Q: The target is a NUDIX hydrolase from Bifidobacterium catulorum: MAKKQTQPTKFASLDTRDLPVVREYSAGGLIFDKDGRVAIIARHSRSGHLEWCLPKGHIEKGETPEQTAVREVHEETGILGEVITSIATIDYWFTGTAQRVHKLVHHYALRMIGGELTVEGDPDHEAEDAIWVDFDDLNDVLSYPNERRIAWLYARKHRK

The starting minibinder is: MEEIKFKRILSENGSITITITKVSDDEEDEDESEYRLEFNASNGISAEIIVTRDEIFDSLESFMDEFEEFIEEQ

The two are predicted to dock like this:
């Protein structure tokens, strides 16, 4: 029987375990129309640049991640969707100088069952525009690397 | 031995070390084996994500860009 050596009780490196943890749990995804286009939204960043991203938002008390994805897609794009499948649940950590951030984002593929493209339904008015983009163009248009990765993951599993 | 390190020089006083470590083995499909990507900036800011083997290269590009943006926001 092989013995496993236990790890040291304490690392010699910088210990950030006492930093406060901020949790950002969200859901959203790719909302497809009948022609295979995906709706995306525009926001201005803090630096003032226009950025294109997937609809998503924080999970509210009493919601499942699927319910959040449907709600946030509808609020931010005007499109009523139903969940087809999970694409990925991404969890990752950033450790800054003052806090640690745990990001957890559930991404779904949804199909359009109603609605029409509009940003007027966004209660926070964070979305400034919404457009349909051919799926094959998403990698060129989406501003955030993690969201380009979601499109890539979907393509690997469902479109080859 | 299952650790690979890269170093990137960001600017006059900064660098990022990327460490890739296998954390679980999928005996039926090695592409589903899991790897931890760790990004450590010289100033102590860090990030990590777990991905499958077949996601490593695409994740390095996308997650590096997000990590650099996080550093700039601090």

All structures and binding effects here are inferred by computation, not observed.

The first variant combines p.Glu48Asn, p.Ile49Ser and p.Phe67Met. The binder's Glu48 rests against target Trp93 and hydrogen-bonds to it backbone to backbone, while Ile49 touches target Tyr92 and Phe67 touches target Phe94. What happens?

A: Predicted binding is much weaker, with no reliable placement of the binder. Lost packing against these aromatic rings may be responsible, but the mutations cannot be judged separately.

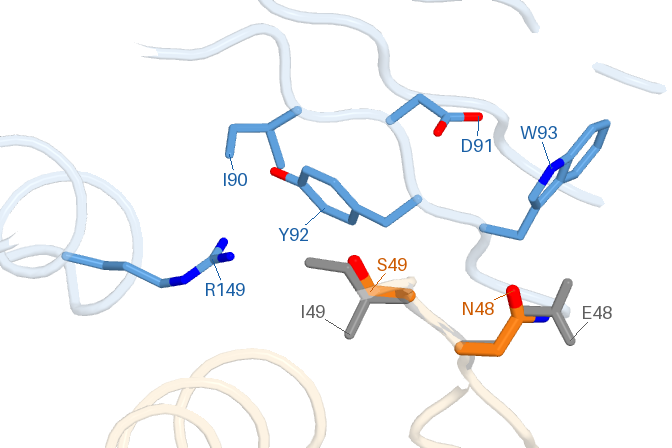
Binder p.Ile49Ser and p.Glu48Asn overlaid on the earlier pose near Tyr92 and Trp93, with old side chains gray, new ones orange and target residues blue. Dashes in these pictures mark polar contacts in a single prediction; the discussion ignores those that don't recur across predictions.

Q: What about p.Glu48Tyr, on that same binder strand, with p.Gln74His, where the terminal glutamine grazes target Gly96 and Thr97?

A: The pair is predicted to be very harmful. No trustworthy pose emerges, so contacts cannot explain why.

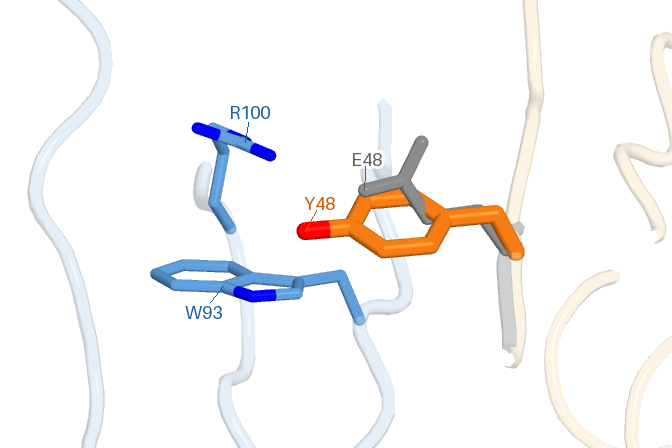
Binder p.Glu48Tyr overlaid on the earlier pose beside target Trp93 and Arg100.

Q: The binder's strand residue Ala47 sits against target Phe94, and its helix residue Asp58 brushes target Trp152. How do p.Ala47Val and p.Asp58Asn fare?

A: This variant is inferior by the score, and its pose is uncertain. Branched valine might crowd the space beside Phe94, though the lost charge could also matter.

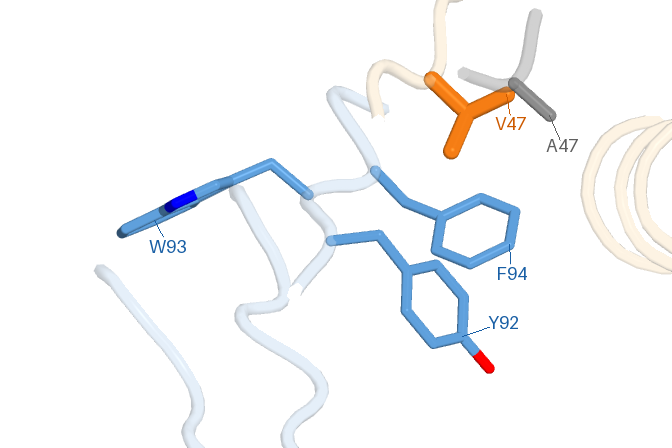
Binder p.Ala47Val near target Tyr92, Trp93 and Phe94.

Q: Next come p.Ala47Tyr, p.Glu48Phe and p.Glu66Val. The first two lie by target Phe94 and Trp93. From the binder's helix, Glu66 hydrogen-bonds to target Tyr92 and Asn146, lies against Tyr92 and Phe94, and forms a salt bridge with Lys103.

A: Together they are predicted to be very harmful, leaving no dependable pose. Valine cannot make glutamate's polar bonds, and the added rings may not fit.

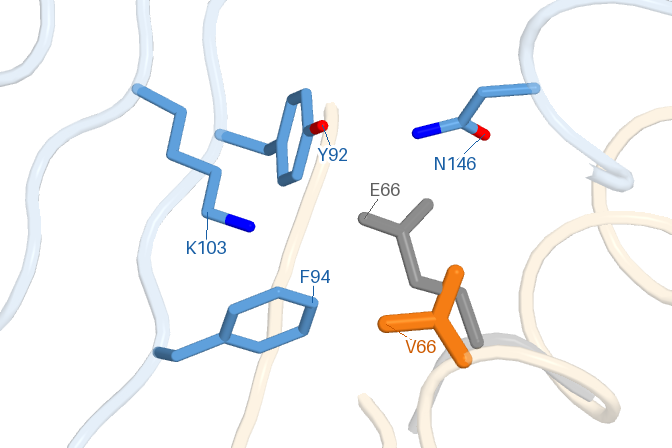
Binder p.Glu66Val overlaid on the earlier pose near target Tyr92, Lys103 and Asn146.

Q: And p.Glu48Met with p.Phe63Leu and p.Phe70Tyr? Besides Glu48's contact with target Trp93, the binder's Phe63 meets target Tyr92 and Phe94, and Phe70 covers target Phe94, Thr95 and Gly96.

A: Predicted binding is weaker. With the binder's position unresolved, the cause stays open.

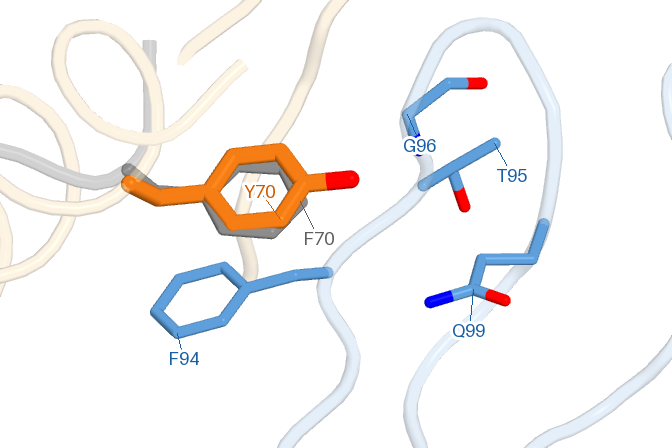
Binder p.Phe70Tyr overlaid on the earlier pose by target Phe94, Thr95 and Gly96.

Q: Suppose the helix takes p.Asp58Lys, p.Glu66Asp and p.Phe70Leu, at the positions facing target Trp152, Lys103 and Phe94, respectively?

A: The result is inferior by the score and lacks a credible pose. Shorter aspartate may not reach Glu66's partners, leucine offers less surface than phenylalanine, and lysine brings positive charge toward an arginine-rich target helix.

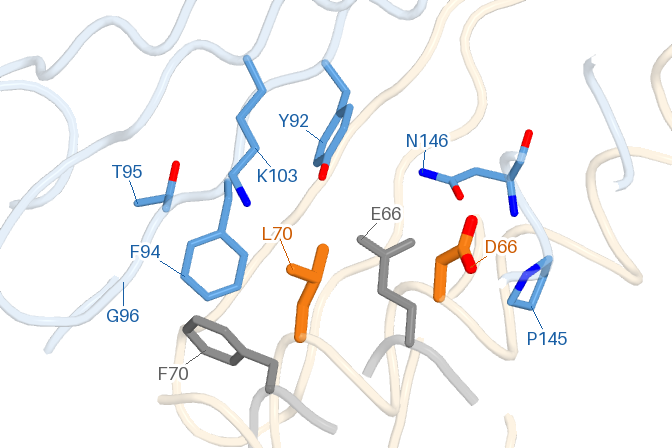
Binder p.Glu66Asp and p.Phe70Leu near target Tyr92, Phe94 and Lys103.

Q: Another variant joins p.Phe70Leu, over target Phe94, with p.Asp54Glu and p.Glu69Gln. The binder's Asp54 forms a salt bridge with target Arg156, while Glu69 has no lasting target contact.

A: These are predicted to be harmful, again without a reliable pose. Every variant that replaces Phe70 has lost ground, which suggests its ring matters, although it never changes alone.

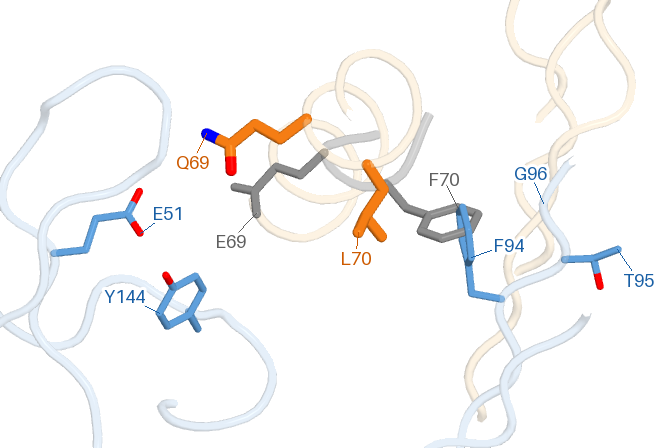
Binder p.Phe70Leu and p.Glu69Gln with target Phe94, Gly96 and Tyr144.

Q: What does p.Glu55Ile do by itself? The binder's Glu55 pairs with the charge of target Arg149 and leans on Trp152 and Leu153.

A: Predicted binding is stronger, and this becomes the current lead. Ile55 lies against Arg149, and the binder shifts so that its Asp54 takes over the salt bridge to that arginine. The gain may reflect this rearrangement more than a need for isoleucine.

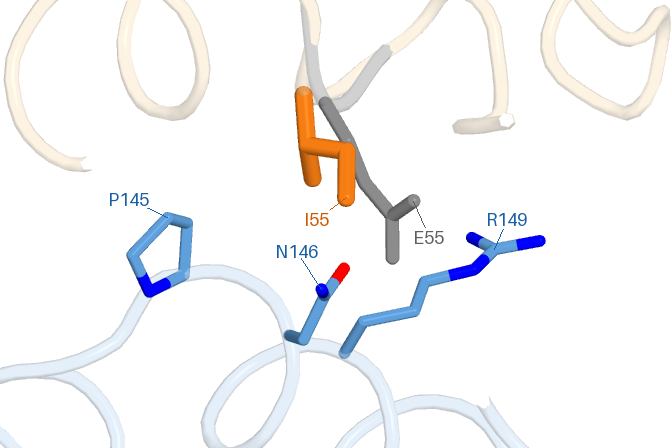
Binder p.Glu55Ile near target Pro145, Asn146 and Arg149, with the old binder overlaid on the new pose.

Q: Now consider p.Ile49Ser, p.Asp54Glu and p.Phe63Leu. In the current lead, Ile49 touches target Tyr92, Asp54 pairs with target Arg149, and Phe63 contacts target Tyr92 and Asn146.

A: The combination is predicted to be helpful and is carried forward. The pose moves again. Ser49 keeps the Tyr92 contact and hydrogen-bonds to the backbone of target Asp91, Glu54 reaches target Trp152 and forms a salt bridge with Arg156, and Leu63 settles against Tyr92 and Phe94. The binder's Ser59 gains a hydrogen bond to Arg149, while its Glu66 loses the one to Tyr92; Glu48 and Ser62 lose their packing on target Trp93 and Pro145. Each of these mutations appeared earlier in an inferior variant, so context evidently matters.

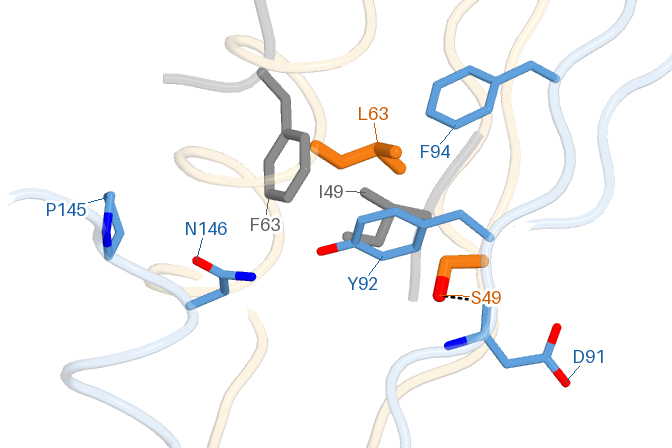
Binder p.Phe63Leu and p.Ile49Ser beside target Asp91, Tyr92 and Phe94.

Q: How about p.Ile55Glu, p.Phe57Gly and p.Asp58Phe? The binder's Ile55 rests on target Arg149, Asp58 only skims it, and Phe57 makes no steady target contact.

A: This variant is superior by the score and becomes the current lead. Glu55 restores its salt bridge to Arg149 and touches target Leu153, and Gly57 stays off the interface. Phe58 nestles against target Arg148, Arg149 and Trp152, while the binder's Ser62 now contacts Pro145 and hydrogen-bonds to Tyr92 and Asn146. An aromatic ring suits arginine and tryptophan neighbors, making Phe58 a plausible but unproven contributor.

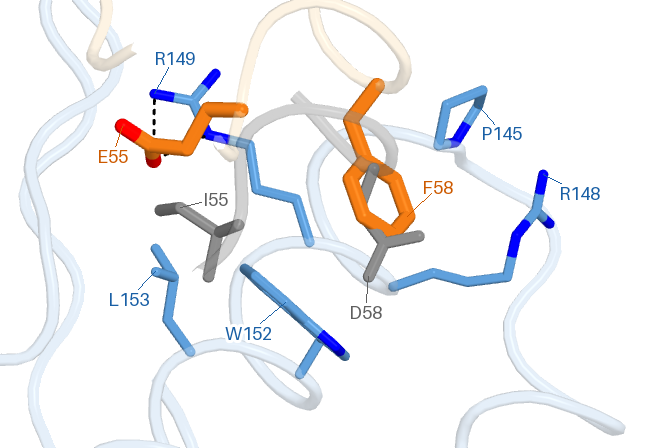
Binder p.Ile55Glu and p.Asp58Phe against target Arg148, Arg149, Trp152 and Leu153.

Q: Take p.Glu3Ser, p.Asp31Tyr and p.Ala47Trp. The binder's Glu3 has no stable target partner, its loop residue Asp31 forms a salt bridge with target Arg156, and Ala47 meets target Phe94.

A: Predicted binding is far weaker, and no convincing pose remains. Tyrosine gives up the charge pairing, and tryptophan is probably too large for alanine's place.

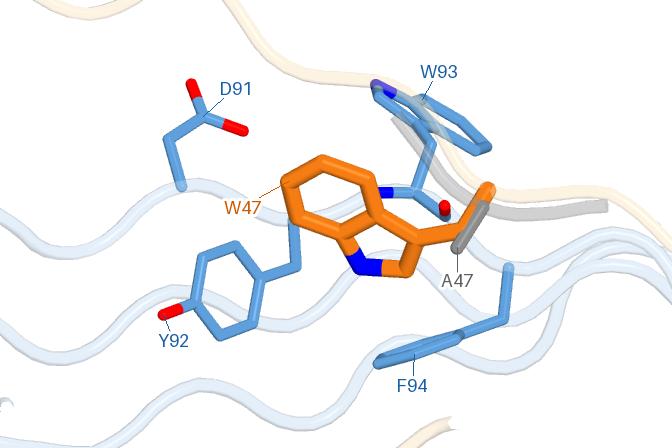
Binder p.Ala47Trp overlaid on the earlier pose near target Tyr92, Trp93 and Phe94.

Q: What follows from p.Arg36Ser, p.Ala47Phe and p.Glu48Arg? The binder's Arg36 has no steady target contact, Ala47 touches target Phe94, and Glu48 pairs through its backbone with target Trp93.

A: The variant is markedly inferior by the score. Arg48 keeps the backbone pairing, Phe47 contacts Tyr92 and Phe94, and the binder's Glu32 gains a salt bridge to Arg156. However, binder Ser49, Ser59 and Ser62 lose their hydrogen bonds to target Asp91, Arg149 and Tyr92, respectively. Bulk at position 47 may disturb the fit, consistent with every larger residue tried there.

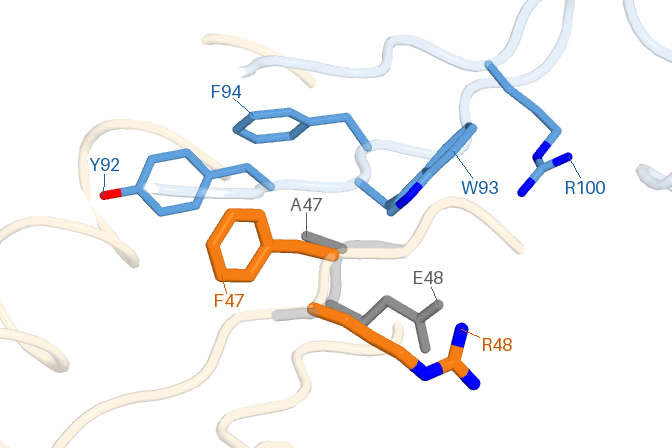
Binder p.Glu48Arg and p.Ala47Phe near target Trp93, Phe94 and Arg100.

Q: And p.Thr19Asn with p.Glu54Gln? The binder's Thr19 is off the interface, while Glu54 touches target Trp152 and pairs with Arg156.

A: They are predicted to be harmless but bring no gain, so the current lead stays. Gln54 keeps the Trp152 contact and hydrogen-bonds to Arg156, suggesting that the charge is dispensable here.

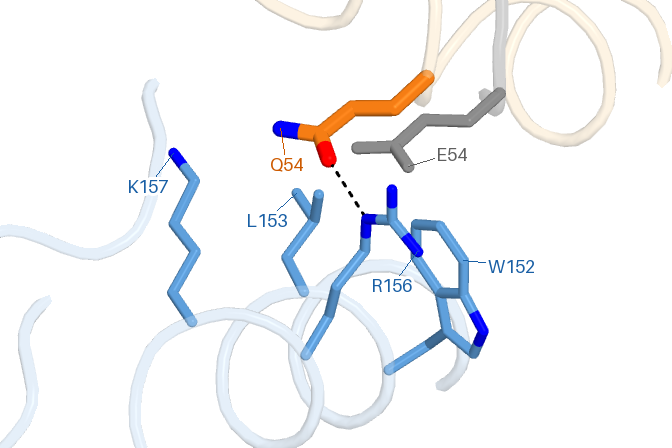
Binder p.Glu54Gln beside target Trp152 and Arg156.

Q: On the binder's strand, Ser46 pairs backbones with target Thr95, and Ser49 bonds to the Asp91 backbone while touching Tyr92. What do p.Ser46Asp and p.Ser49Met do?

A: Predicted binding is weaker. Asp46 keeps its pairing and Met49 still touches Tyr92, but the Asp91 bond disappears, as do those from binder Ser59 to Arg149 and Ser62 to Tyr92. New contacts with target Lys10 do not make up for this. Serine's small hydroxyl-bearing side chain may suit this pose better than methionine.

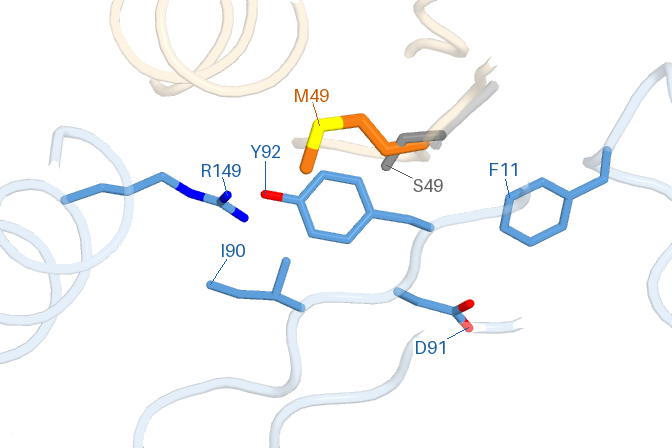
Binder p.Ser49Met near target Asp91, Tyr92 and Arg149.

Q: What of p.Ser24Glu and p.Glu54Asp? The binder's Ser24 has no lasting target contact, and Glu54 meets target Trp152 and Arg156.

A: Predicted binding is about the same, and the current lead is retained. Asp54 touches Trp152 without the salt bridge to Arg156, again suggesting that this bridge adds little.

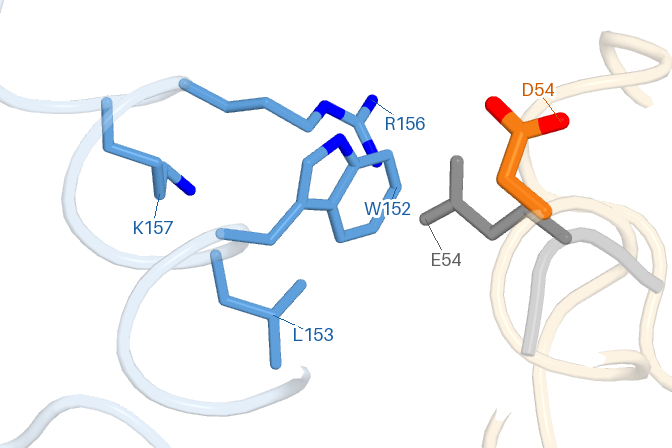
Binder p.Glu54Asp beside target Trp152 and Arg156.

Q: Consider p.Ser62Gly and p.Asp65Met in the binder's helix. Ser62 hydrogen-bonds to target Tyr92 and Asn146 and touches Pro145, while Asp65 has no steady partner.

A: The pair is predicted to be helpful and is kept. Gly62 only grazes those residues, but Met65 lies against target Tyr144 and Pro145, and the backbone of binder Leu63 gains a hydrogen bond to Tyr92. Methionine's nonpolar surface suits those rings, and glycine may let the helix approach more closely, though their effects are not separated.

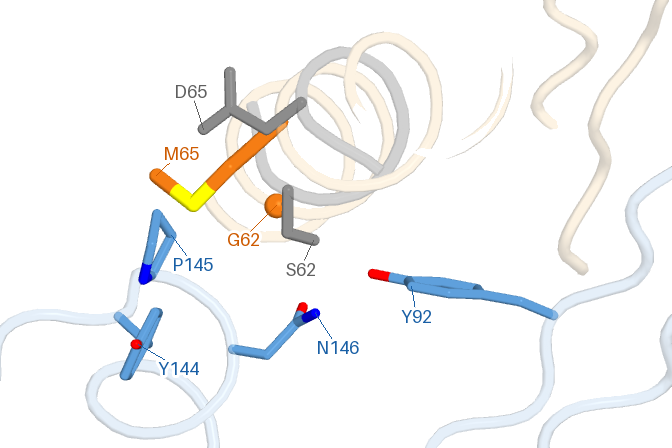
Binder p.Ser62Gly and p.Asp65Met near target Tyr92, Tyr144, Pro145 and Asn146.

Q: Which design is best overall?

A: That last one, with a confidently modelled interface and much stronger predicted binding than the start. It carries p.Ile49Ser, p.Asp54Glu, p.Phe57Gly, p.Asp58Phe, p.Ser62Gly, p.Phe63Leu and p.Asp65Met: MEEIKFKRILSENGSITITITKVSDDEEDEDESEYRLEFNASNGISAESIVTREEIGFSLEGLMMEFEEFIEEQ

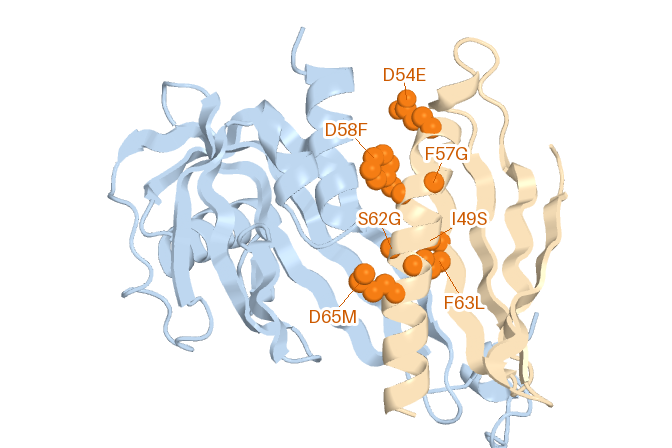
The final complex, with the target pale blue, the binder pale orange and side chains that differ from the start as orange spheres.

Q: What does this target want from a binder?

A: The predictions favor a strand that pairs with target Trp93 and Thr95 through the backbones of binder residues 48 and 46, with small Ala47 beside Phe94 and Ser49 bonding to Asp91. Alongside it, they favor a helix that covers the target's Tyr92 and Phe94 region with nonpolar Leu63, Phe67 and Phe70, while Glu66 reaches target Lys103 and Asn146.

Against the target's helices and adjoining loop, the favored binder offers aromatic Phe58 to Arg148, Arg149 and Trp152, nonpolar Met65 to Tyr144 and Pro145, and tiny Gly62 between them. Its Glu55 and Ser59 engage Arg149, and other acidic residues face Arg148, Arg156 and Lys157, although position 54 accepts glutamate, aspartate or glutamine.

The predictions argue against enlarging Ala47, putting methionine at 49, or replacing Glu48, Glu66 or Phe70. Those mutations always came with others, so these cautions are tentative.